Student: The target is the sulfur carrier subunit of molybdopterin synthase from Thermoproteota. Its sequence is: MPRVLVRFFALYQEAAGAREVELEIPEDYTILELARMLEEKFPKLRGQLVEGDRISEEARVLVNGRNIEWLDKEKTRLRDGDIVAFFPPVAGG

The starting design, an 86-residue minibinder, is: SKKSKLKDLLEILDYLAEILEDLDPDVAKKLKEIIPKLKKAVKEAVKAEKKSKKKKKEAFKKLIQILSKLINYMLNILDELQAKQQ

Where on the target does it sit?

Tutor: On a strand surface that includes target F9, R60 and F87, bordered by helix and loop residues such as Q13, W70 and V90. Nothing here is measured: the structures and all effects on binding are a model's predictions. Each mutant is compared with the reference, the best design so far.

Student: What does K61Y do in the binder's helix 3?

Tutor: It ranks about the same. The lysine only grazes target G93 and the tyrosine finds no lasting partner, so the starting design remains the reference.

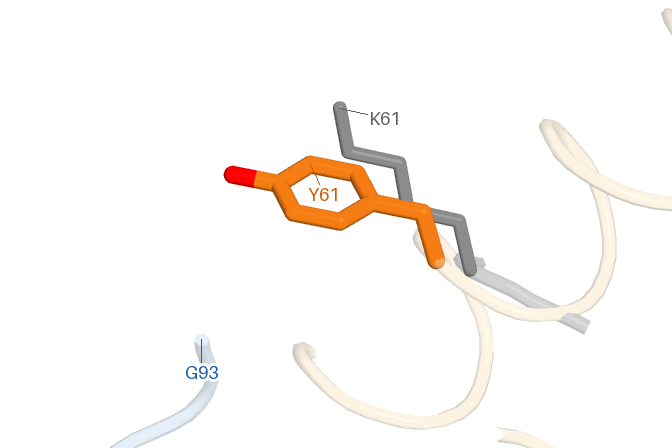
K61Y is shown near target G93, with the old side chain gray, the new one orange and the target blue. In every panel, a dashed line is a polar contact in that particular model; only those that persist from model to model count as bonds in the text.

Student: And D26K, in helix 2?

Tutor: Predicted affinity is essentially unchanged. Neither side chain keeps contact with the target, which may be why reversing the charge is tolerated. Elsewhere, binder Q85 loses its hydrogen bond to target R66 at no evident cost.

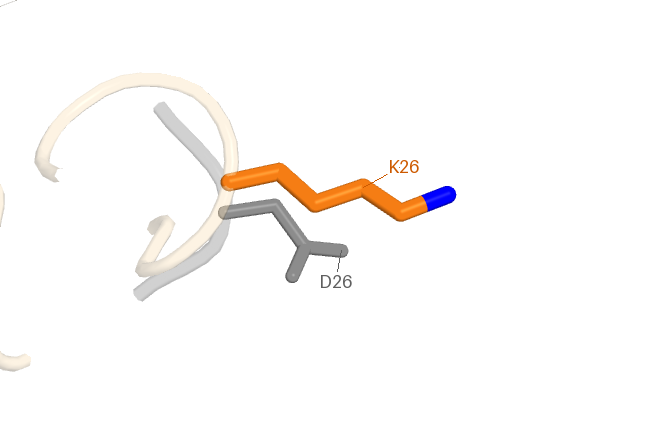
D26K is shown with no target residue close enough to draw.

Student: How does L9I fare in helix 1?

Tutor: This mutant ranks worse. Leucine brushes target V90, while isoleucine has no stable contact. So small a loss hardly explains the result; branching next to the backbone may suit the helix less well.

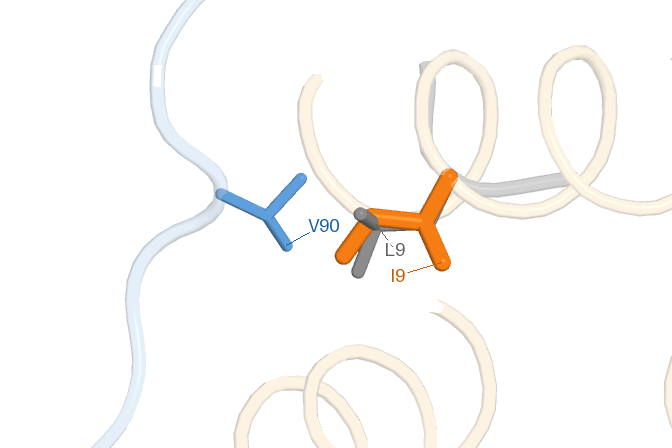
L9I is shown with target V90.

Student: What about E11F, in the same helix?

Tutor: Predicted affinity decreases sharply. The glutamate hydrogen-bonds to target Q13 and forms a salt bridge with target R19. With phenylalanine the binder cannot be placed reliably, probably because a nonpolar ring can replace neither interaction.

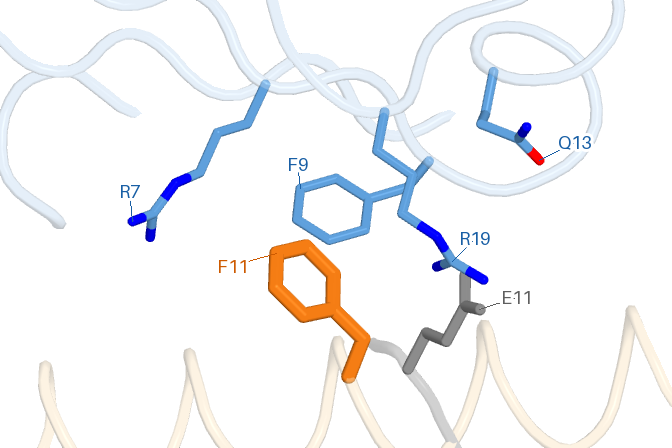
E11F is shown with target R7, F9, Q13 and R19.

Student: What happens a turn further along, with Y15R?

Tutor: It ranks far worse. The tyrosine lies against target R7, F9, A85 and F87, whereas the arginine mutant has no convincing docked position. A positive charge likely fits poorly on a largely hydrophobic patch beside another arginine.

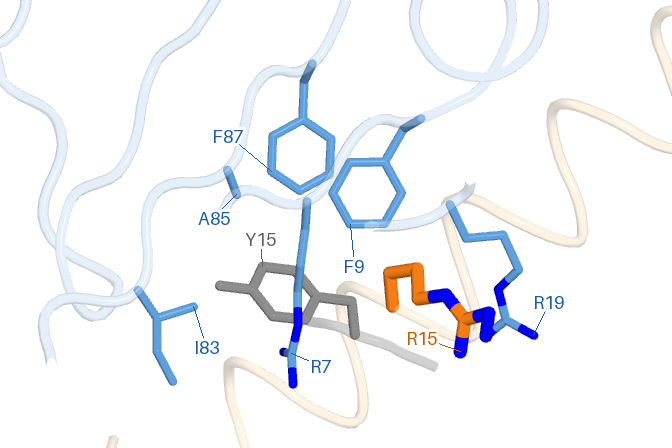
Y15R is shown with target R7, F9, R19, I83, A85 and F87.

Student: And Q85N, at the end of helix 3?

Tutor: The ranking hardly moves. Glutamine hydrogen-bonds to target R66 and the shorter asparagine does not, suggesting that this bond is dispensable.

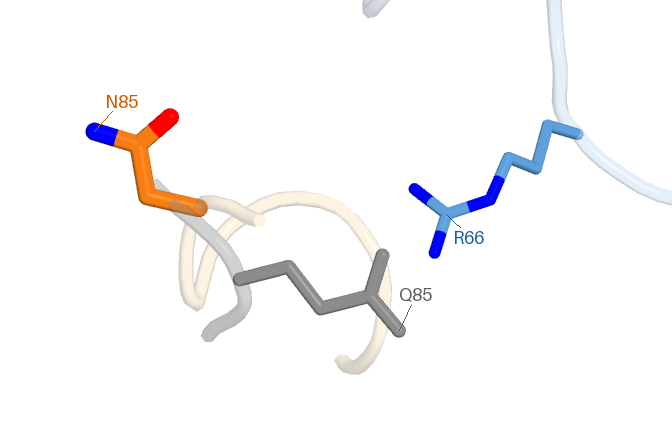
Q85N is shown with target R66.

Student: What comes of I12N, in helix 1?

Tutor: The mutation is predicted to impair binding severely. Isoleucine rests on the rings of target F9 and F87, and with asparagine the binder's placement becomes uncertain. Burying a polar amide against those rings is presumably costly.

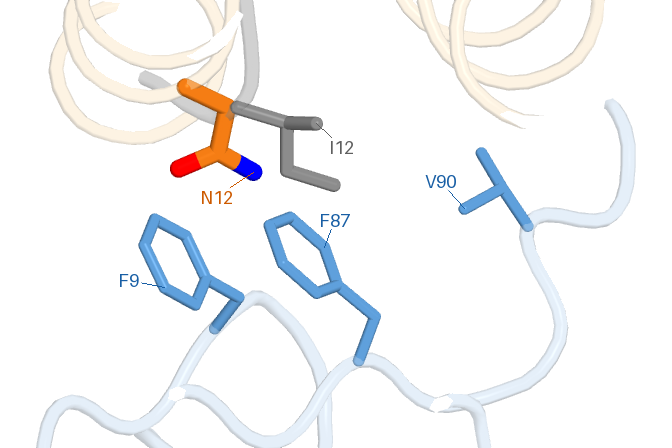
I12N is shown with target F9, F87 and V90.

Student: How about D79N, in helix 3?

Tutor: It ranks level with the reference. The aspartate's salt bridge to target R60 gives way to asparagine packing against target W70. Binder L75 also loses contact with R60, and binder Q86 with W70. The salt bridge seems not to be essential.

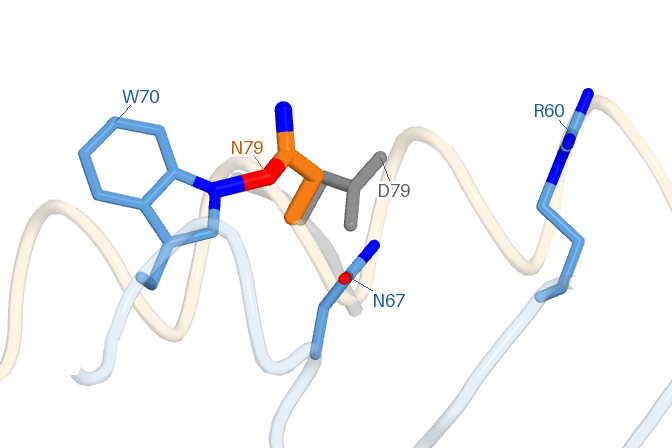
D79N is shown with target R60, N67 and W70.

Student: What does S68A do, earlier in that helix?

Tutor: It is predicted to improve binding, and this mutant becomes the reference. Serine and alanine both just skim target V90, A91 and G92, so the contacts offer no explanation. Alanine may help by favoring a helix or by sparing a hydroxyl from partial burial.

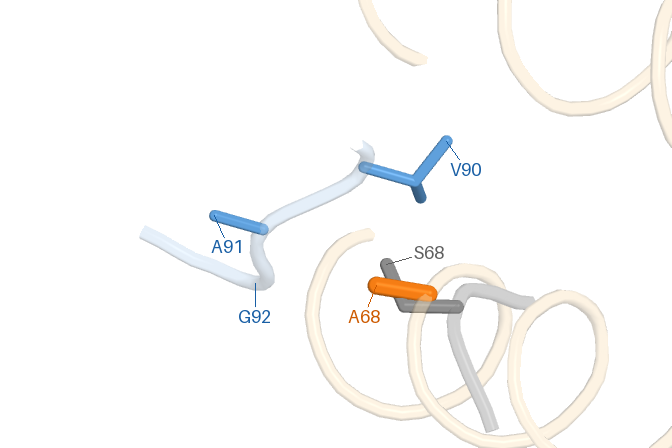
S68A is shown with target V90, A91 and G92.

Student: With S68A carried forward, what does D79K do?

Tutor: Predicted affinity decreases. In this reference the aspartate pairs with target R60 and hydrogen-bonds to target N67. Lysine leans on target W70 instead, while binder L75 loses its packing against R60, and binder Q82 against W70. Since neutral asparagine is tolerated in the starting design, the likely problem is a positive charge near R60.

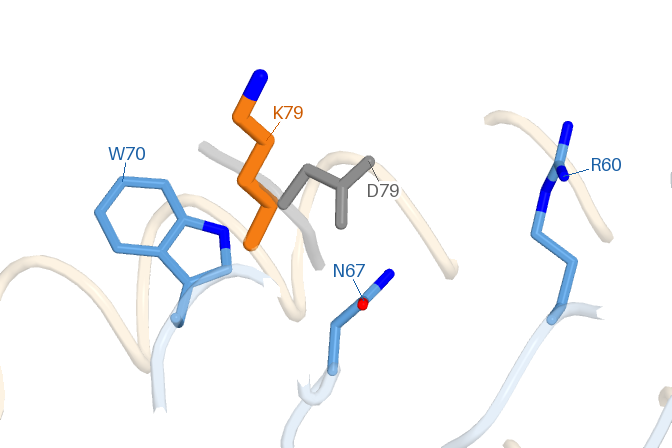
D79K is shown with target R60, N67 and W70.

Student: And Y15L, in helix 1?

Tutor: It ranks far worse. Leucine still touches target F9 and F87 but lacks the tyrosine's packing against R7 and A85. Taken with Y15R, this suggests that the patch needs a broad aromatic side chain, and that hydrophobicity alone is insufficient.

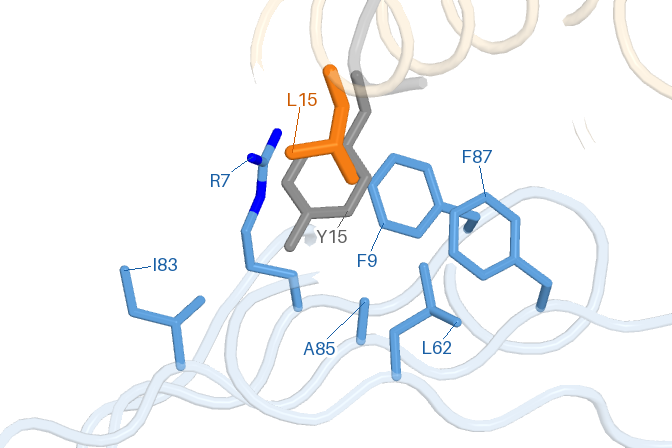
Y15L is shown with target R7, F9, L62, I83, A85 and F87.

Student: How does Q65K fare in helix 3?

Tutor: Predicted binding stays much the same, and the mutation is not kept. Either side chain lies against target G92, a contact apparently indifferent to the added charge.

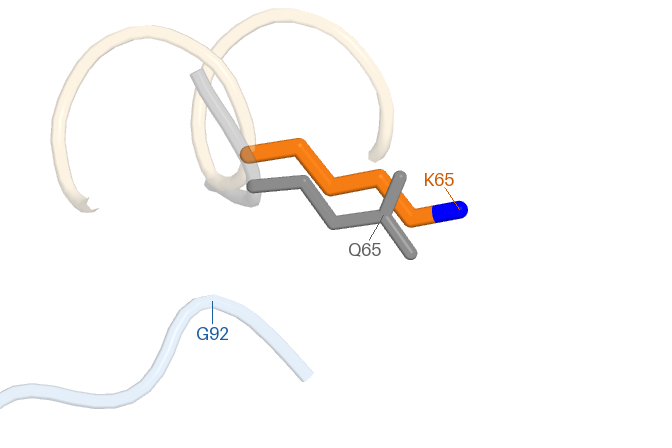
Q65K is shown with target G92.

Student: What about I12V, in helix 1?

Tutor: Predicted affinity decreases steeply. Valine meets target F9 and F87 just as isoleucine does, and the lost bond from binder Q85 to target R66 seems minor in other mutants. The contacts leave the drop unexplained, though valine, a carbon smaller, may fill the space less snugly.

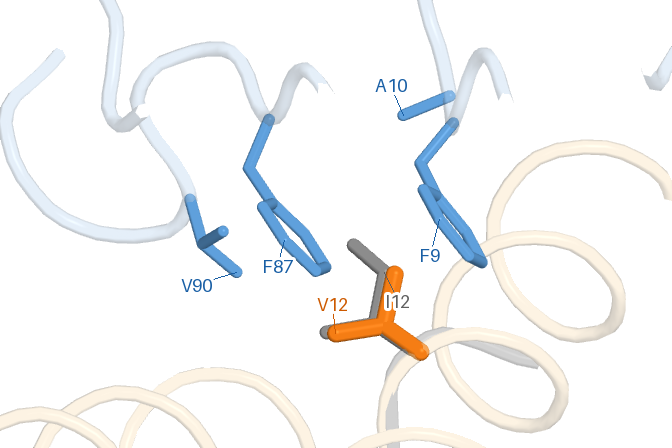
I12V is shown with target F9, A10, F87 and V90.

Student: What does L75D do in helix 3?

Tutor: It is predicted to impair binding greatly. Leucine lies along target R60, and the aspartate mutant has no dependable pose. Although aspartate could in principle pair with arginine, this position seems to need nonpolar bulk.

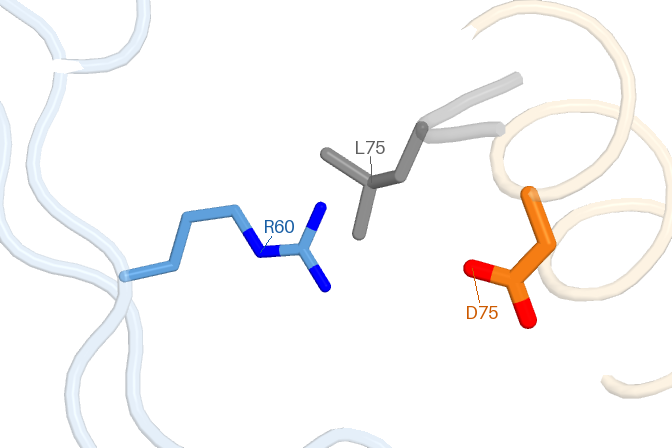
L75D is overlaid on the reference pose, beside target R60.

Student: And L75R?

Tutor: That also ranks far worse. The leucine's packing against target R60 is gone, and no trustworthy arrangement emerges. Repulsion from R60 may contribute, but with both charges faring badly, lost hydrophobic packing is the simpler inference.

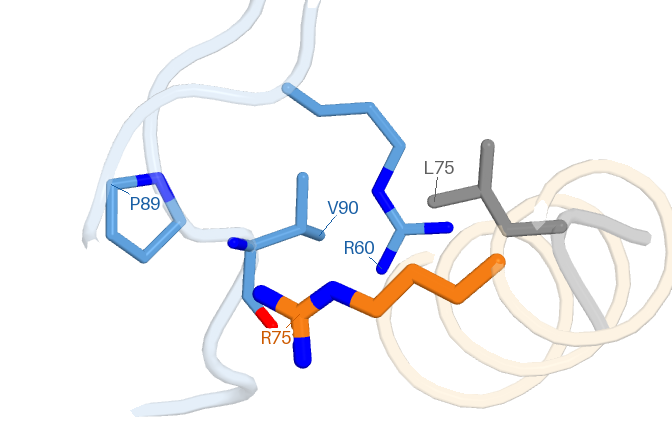
L75R is overlaid on the reference pose, with target R60, P89 and V90.

Student: And L75F?

Tutor: Predicted affinity increases greatly, making this the new reference. Phenylalanine keeps the contact with target R60 and also reaches target F87. Binder A68 now packs against target A91, and binder L78 against target L62, although binder D79 loses its salt bridge to R60. The larger ring plausibly extends the hydrophobic center of the interface, as neither charged residue could.

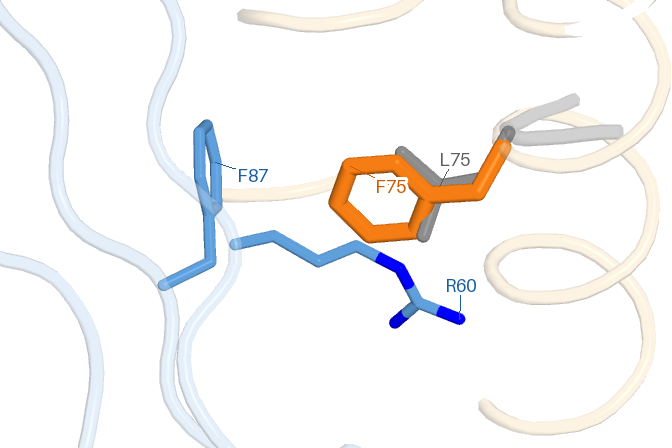
L75F is shown with target R60 and F87.

Student: Which design is best overall?

Tutor: The S68A/L75F mutant, which ranks far better than the start and has a confidently predicted interface. Its sequence is: SKKSKLKDLLEILDYLAEILEDLDPDVAKKLKEIIPKLKKAVKEAVKAEKKSKKKKKEAFKKLIQILAKLINYMFNILDELQAKQQ

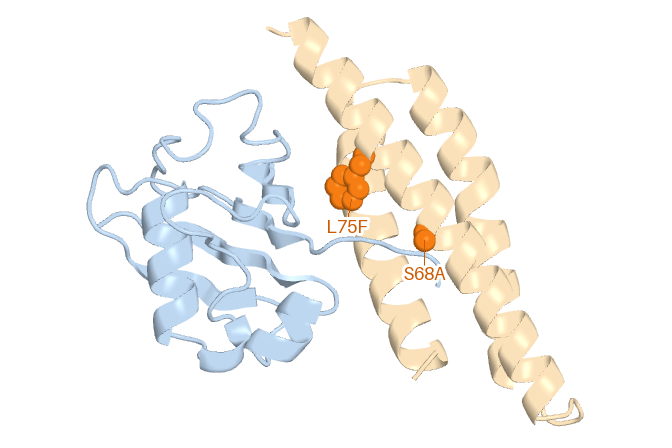
The final complex is shown with the target pale blue, the binder pale orange and the S68A/L75F side chains as orange spheres.

Student: So what does this target want from a binder?

Tutor: The predictions favor close hydrophobic packing around target F9 and F87, supplied by the binder's isoleucine at 12, tyrosine at 15 and phenylalanine at 75. Beside these, they favor glutamate at binder position 11 to meet target Q13 and R19, alanine over serine at 68, and leucine over isoleucine at 9. Binder positions 26, 61, 65 and 85 tolerate the mutations tried, and 79 accepts asparagine.

They argue against shrinking the side chains at 12 or 15, placing a polar group at 12, arginine at 15 or either charge at 75, swapping the glutamate at 11 for a nonpolar ring, and putting lysine at 79, near target R60.